# Design review: a minibinder for an MGMT family protein

The target is an MGMT family protein from Desulfuromonadales, or possibly one domain of it.

Target sequence: MAEKKTGLLFQCIYTLVKQIPPGYVCSYGCLAQKVGCTARTVGFALSALPARNDVPWQRIVNSRGMISPRADGGRHQLQRDLLEIEGVCFDGTNRIDLIAHGWNFP

Starting binder sequence: QQEEEGEESESYLQILLYIEQMFEQVDNSVEEVIRTLRERGKGSEEQERRLREKGERIKRRLLEEAERFLQ

Computed backbone of the complex, before any changes:
Amino acid sequence: MAEKKTGLLFQCIYTLVKQIPPGYVCSYGCLAQKVGCTARTVGFALSALPARNDVPWQRIVNSRGMISPRADGGRHQLQRDLLEIEGVCFDGTNRIDLIAHGWNFP
Amino acid sequence: QQEEEGEESESYLQILLYIEQMFEQVDNSVEEVIRTLRERGKGSEEQERRLREKGERIKRRLLEEAERFLQ
């Protein structure tokens, strides 16, 4: 069924995101490349997470090391809060240093 | 006109549910960081206490912002 195939793709995305430890981030594009999908699909998958989940969606940022301005309004601030709890630093232009905090999948 | 009242009640409930979800995520994040520090042999009672206090401050700020938004 089509919904099962979509669920399998999203589960693939979630499995990979779960490998990112606290204090590290990955861009939508880099994650999409690892999965074999588009960055937009990664965004959709993260938006589809249920309220209670074990997927660290906050660790996915854009390629500039910024929280996407088009995340839903409340989640933008929450994502920043969660990353700061994890020890991720934002500079004066609200960017994360992807060299310092970027995750390299094994 | 009657649909407008129903939409306002539903929107208010949706905002409250969203706040609850945010609080759960903050709490879960704090506890995950604490577990990770312990697994790496780095956690201390003082650091863990400070992390939990940070989580509580974040939740208070989120609630205050939501209360202003609901007015």
């Amino acid at each position: 069924m089509a919904e099962k195939k979509t669920g399998l793709l999203f589960q693939c995305i979630y499995t990979l995101v779960k490998q990112i430890p606290p204090g590290y981030v990955c861009s939508y594009g880099c994650l999409a490349q690892k999965v074999g999908c588009t960055a937009r699909t990664v965004g959709f998958a993260l938006s589809a997470l249920p309220a209670r989940n074990d997927v660290p969606w906050q660790r996915i940022v854009n390629s500039r090391g910024m929280i996407s301005p088009r995340a839903d309004g409340g989640r933008h601030q929450l994502q920043r809060d969660l990353l700061e709890i994890e020890g991720v630093c934002f500079d004066g232009t609200n960017r994360i240093d992807l060299i310092a905090h970027g995750w390299n999948f094994p | 006109q009657q649909e407008e009242e129903g939409e306002e009640s539903e929107s208010y409930l949706q905002i409250l549910l969203y706040i609850e979800q945010m609080f759960e995520q903050v709490d879960n994040s704090v506890e995950e960081v604490i577990r990770t520090l312990r697994e790496r042999g780095k956690g201390s009672e003082e650091q863990e206490r400070r992390l939990r206090e940070k989580g509580e401050r974040i939740k208070r700020r989120l609630l205050e912002e939501a209360e202003r938004f609901l007015q």

Every structure described here, and every gain, loss or tie, is computed rather than measured.

## The surface around target Leu78, Asp81 and Ile85

The first variant combines two binder mutations, methionine 22 to threonine in helix 1 and arginine 61 to glycine in helix 2, and ranks lower than the starting sequence. Thr22 still rests against target Leu78, but Gly61 cannot keep the salt bridge to target Asp81. Elsewhere, binder Gln25 loses its hydrogen bond to target Trp57, while binder Glu20 gains a salt bridge to target Arg52. The cost cannot be assigned to either mutation alone.

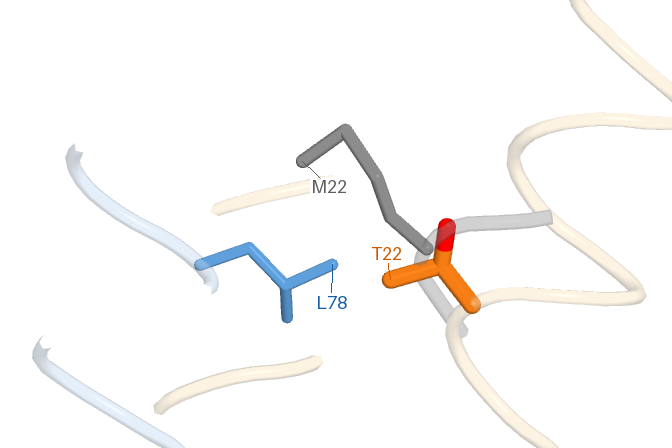
Methionine 22 to threonine beside target Leu78, with the old side chain in gray, the new one in orange and target residues in blue. Only one of the repeated predictions is pictured each time, with dashes for its possible hydrogen bonds; only those that persist from model to model count as bonds in the text.

Methionine 22 to lysine, made alone, is also expected to hurt. Contact with target Leu78 persists, but the bond from binder Gln25 to target Trp57 again disappears. A charged side chain may be a poorer neighbor for the nonpolar leucine than methionine is.

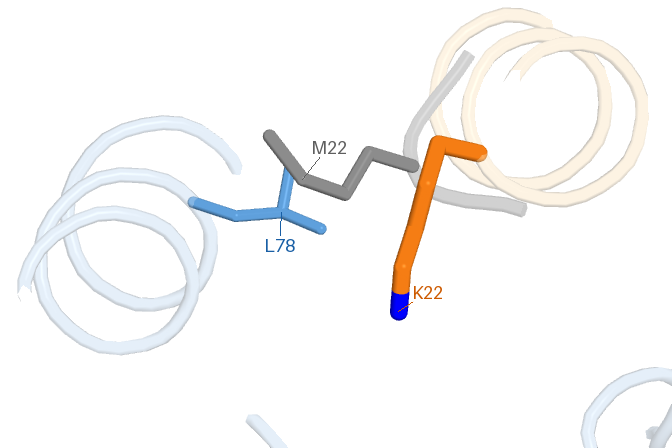
Methionine 22 to lysine, shown with target Leu78.

Valine 30 to isoleucine, in helix 1, ranks about level with the parent sequence and is not kept. Both side chains lie against target Ile85, and the extra carbon appears to add little.

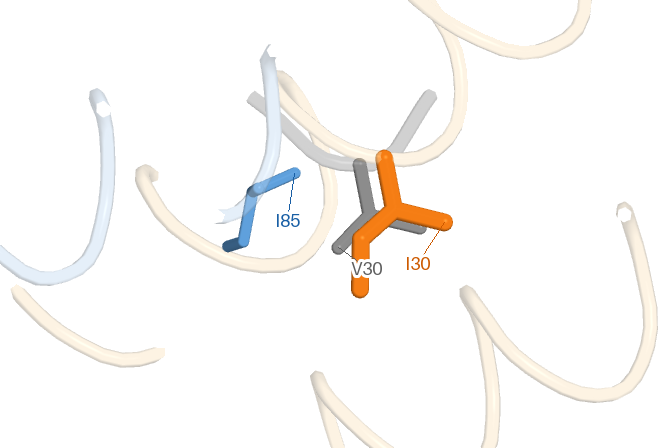
Valine 30 to isoleucine next to target Ile85.

Arginine 61 to tyrosine is far inferior by the score. Arginine pairs with target Asp81 in the parent sequence, whereas this variant cannot be placed reliably on the target. Both replacements tried here remove the positive charge, which suggests that the salt bridge matters, though the ring may bring problems of its own.

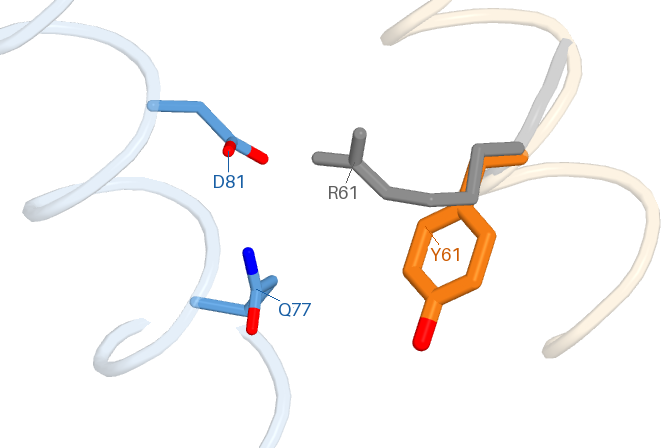
Arginine 61 to tyrosine, with target Gln77 and Asp81.

## Target charges at Arg52, Asp81 and Glu84

Changing glutamate 24 to lysine in helix 1 lowers the ranking. A salt bridge with target Arg52 gives way to two positive charges close together, so repulsion in place of attraction is the likely cause.

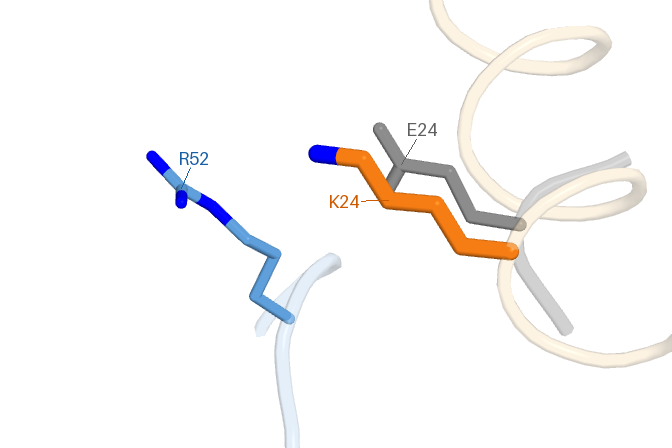
Glutamate 24 to lysine beside target Arg52.

Isoleucine 58 to arginine, in helix 2, ranks far lower. The arginine retains isoleucine's contacts with target Asp81 and Ile85 and adds salt bridges to Asp81 and Glu84, while binder Val33 loses contact with target Ile85. These contacts do not readily explain so large a drop. The site may suit a compact nonpolar side chain better than a long charged one.

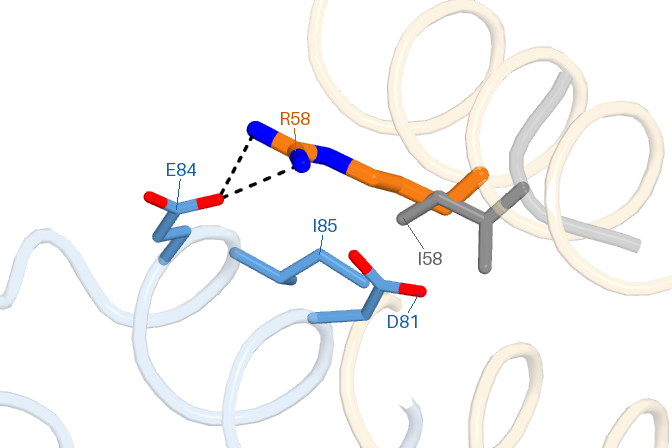
Isoleucine 58 to arginine among target Asp81, Glu84 and Ile85.

## The target's proline loop and Ile85 patch

Threonine 36 to tyrosine, in helix 1, ranks higher and gives a new parent sequence. Threonine meets only target Pro22, whereas tyrosine covers both Pro21 and Pro22. Aromatic rings often sit well against proline rings, and the broader contact plausibly accounts for the gain.

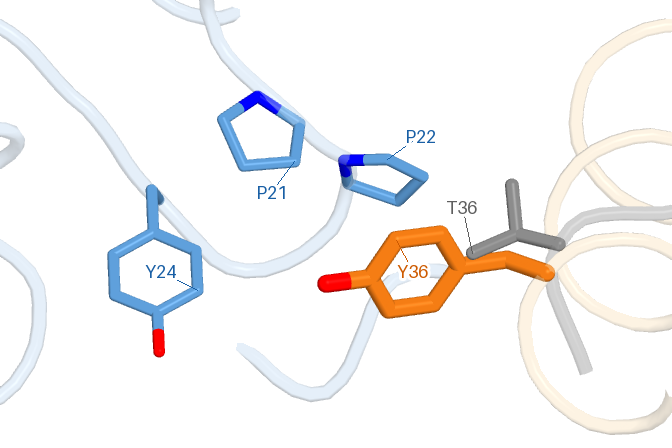
Threonine 36 to tyrosine, with target Pro21, Pro22 and Tyr24.

Together, valine 26 to serine in helix 1 and leucine 51 to isoleucine in helix 2 are expected to hurt greatly. In the parent sequence, Val26 grazes target Leu78, Leu82 and Ile85, and Leu51 sits against Ile85. The variant's placement is too uncertain to read contacts from. A polar serine or a differently branched isoleucine could disturb this nonpolar cluster, but their effects are not separated.

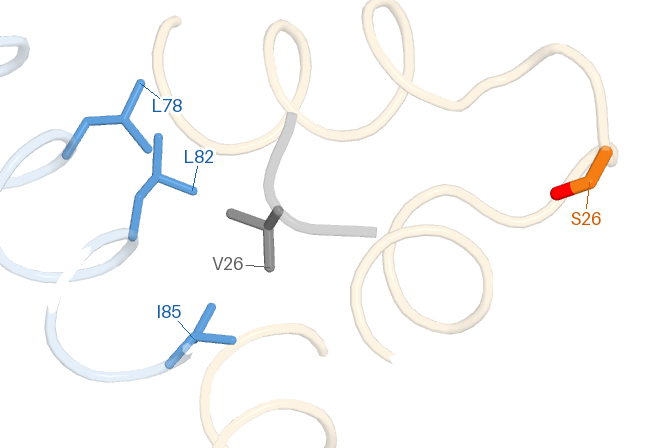
Valine 26 to serine, with the variant laid onto the earlier design's pose near target Leu78, Leu82 and Ile85.

With glutamate 32 to isoleucine in helix 1, the design ranks far lower. Glutamate lies against target Pro22 and forms a salt bridge with target Arg59, while isoleucine makes no lasting contact. The position seems to need glutamate's reach and negative charge.

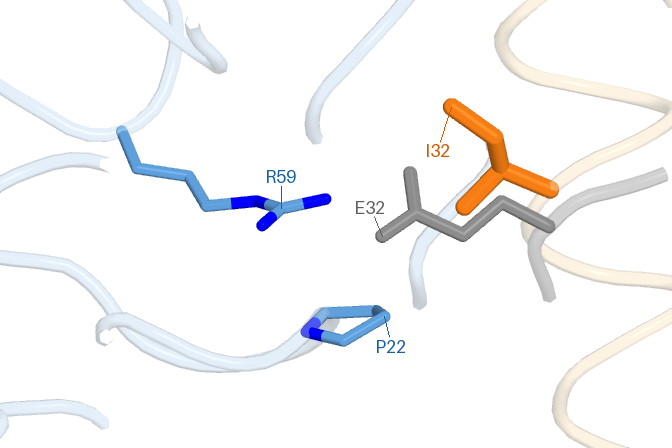
Glutamate 32 to isoleucine, with target Pro22 and Arg59.

A variant pairing serine 29 to methionine in helix 1 with isoleucine 58 to valine is much inferior by the score. Residue 29 trades target Ile85 for Leu82 and Glu86, and the shorter Val58 keeps target Asp81 but no longer reaches Ile85. New contacts from binder Met22 to target Ala51 and binder Leu62 to target Leu78 do not compensate. Reduced coverage of Ile85 is a plausible cause, and either mutation or both could be responsible.

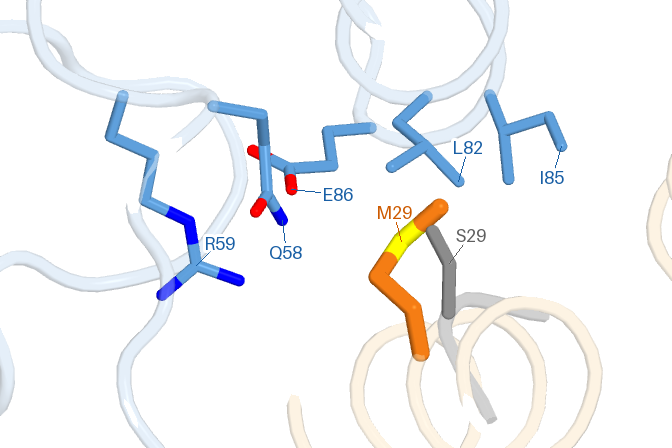
Serine 29 to methionine, with target Gln58, Arg59, Leu82, Ile85 and Glu86.

## Polar contacts at target Trp57, Arg52 and Glu84

Glutamine 25 to lysine, in helix 1, leaves the ranking essentially unchanged, so glutamine stays. The hydrogen bond to target Trp57 is replaced by one to target Gln58, and the lysine chain lies along target Trp57 and Leu82. Binder Lys54 also loses its packing against target Glu84. The gains and losses may roughly cancel.

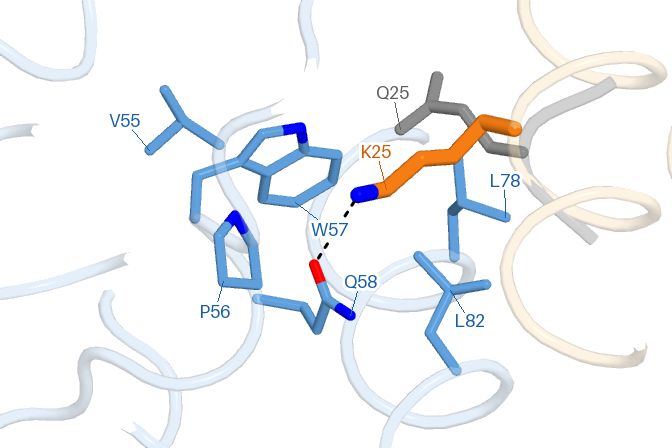
Glutamine 25 to lysine among target residues including Trp57, Gln58, Leu78 and Leu82.

Glutamate 24 to methionine, combined with lysine 54 to glutamate in helix 2, ranks far below the parent sequence. Met24 touches target Arg52 but cannot form the salt bridge. Lys54 contacts target Glu84 and Ile85 and donates a hydrogen bond to the Glu84 backbone, whereas Glu54 only brushes Ile85. Either lost polar interaction could matter, as could the added negative charge near an acidic stretch of the target.

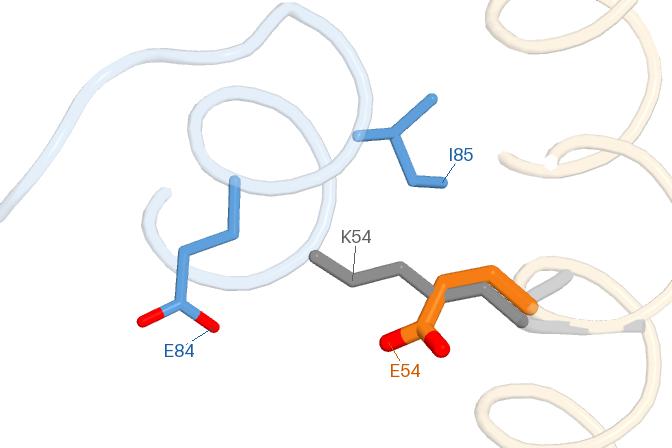
Lysine 54 to glutamate, with target Glu84 and Ile85.

## The edge near target Glu86 and Gly87

Valine 33 to threonine and leucine 37 to arginine, both in helix 1, are jointly superior by the score and are carried forward. Val33 rests on target Ile85 and Glu86, while Thr33 only skims these and Pro22. Arg37 lightly reaches target Ile85, Glu86 and Gly87, where leucine has no persistent contact. Binder Ser29 gains hydrogen bonds to target Glu86 and the backbone of target Leu82, so the benefit may be indirect. Neither mutation can be credited alone.

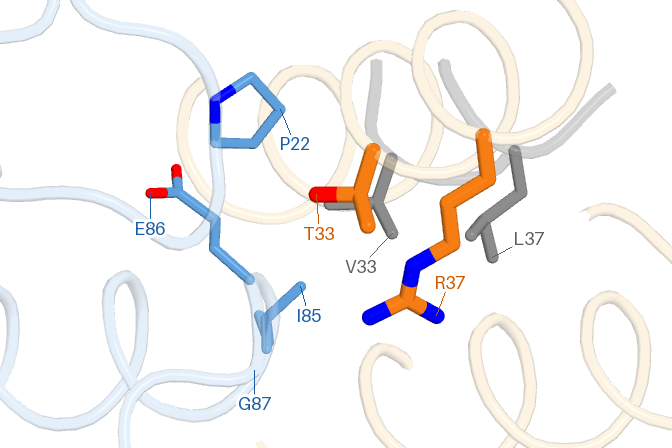
Valine 33 to threonine and leucine 37 to arginine, with target Pro22, Ile85, Glu86 and Gly87.

## Binder helix 1 toward target Arg52 and Leu78

Glutamate 20 to arginine is expected to make little difference and is not adopted. In the parent sequence, Glu20 forms a salt bridge with target Arg52. Arginine finds no stable partner, and binder Met22 also loses contact with target Leu78. The contacts do not explain the tie, although binder Glu24 may be enough to satisfy Arg52.

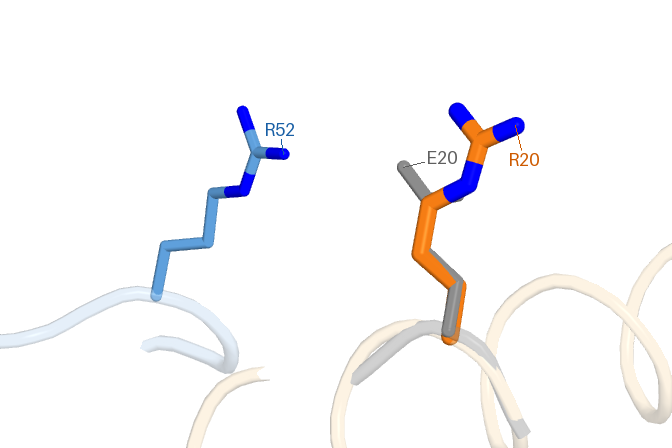
Glutamate 20 to arginine, shown with target Arg52.

Leucine 16 to methionine ranks about the same, and the parent sequence is retained. Neither side chain engages the target consistently, which fits a neutral exchange of similar nonpolar residues.

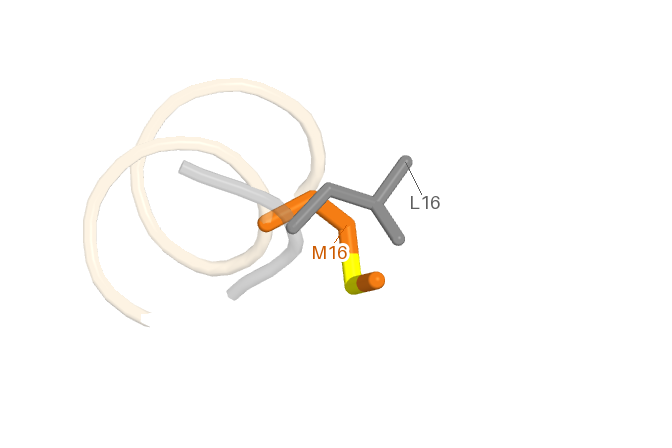
Leucine 16 to methionine, with no target residue near enough to be drawn.

Methionine 22 to tyrosine is expected to help and is kept. Tyrosine preserves the packing against target Leu78 and adds hydrogen bonds to that residue's backbone and to target Asp81. Binder Gln25 and Val26 settle against target Leu78 and Ile85 respectively, although binder Ser29 loses its bond to the target Leu82 backbone. Unlike threonine or lysine, tyrosine offers a broad nonpolar face with a hydroxyl at its far end, which probably explains the better fit.

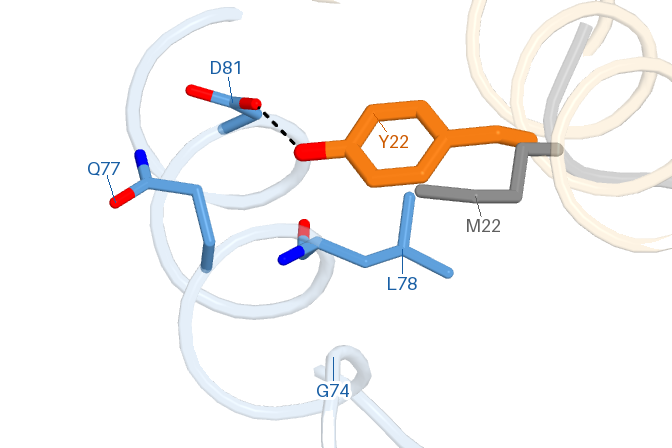
Methionine 22 to tyrosine, with target Gly74, Gln77, Leu78 and Asp81.

## The interface as a whole

The best design carries methionine 22 to tyrosine, valine 33 to threonine, threonine 36 to tyrosine and leucine 37 to arginine. It ranks far higher than the start, and its interface is predicted with confidence.

Final binder sequence: QQEEEGEESESYLQILLYIEQYFEQVDNSVEETIRYRRERGKGSEEQERRLREKGERIKRRLLEEAERFLQ

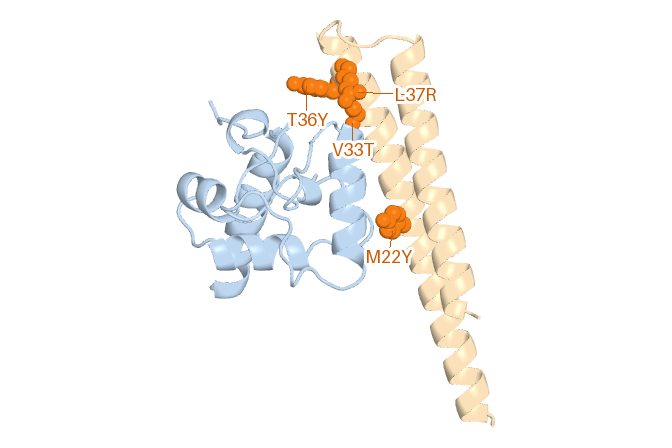
The whole final complex, with the target in pale blue, the binder in pale orange and side chains that differ from the start as orange spheres.

The predictions favor a largely nonpolar enclosure for target Ile85, formed by binder Val26, Ser29, Val30, Leu51 and Ile58. They also favor tyrosine at binder position 22, bridging target Leu78 and Asp81, and at position 36, covering target Pro21 and Pro22. Binder Thr33 and Arg37 are supported only as a pair.

Around these contacts, the favored charges complement the target: binder Glu24 faces Arg52, Glu32 faces Arg59, and Arg61 faces Asp81. Binder Lys54 at target Glu84 also looks worth keeping, though that evidence comes from a double mutation. Binder positions 16, 20, 25 and 30 each tolerate the one substitution tried.

The predictions argue against lysine at binder position 22 or 24, arginine at 58, and removing the charge at 32 or 61. They also disfavor both double mutations that alter the side chains at 26 and 51 or at 29 and 58. Around target Ile85, preserving the existing packing is predicted to be worth more than adding contacts nearby.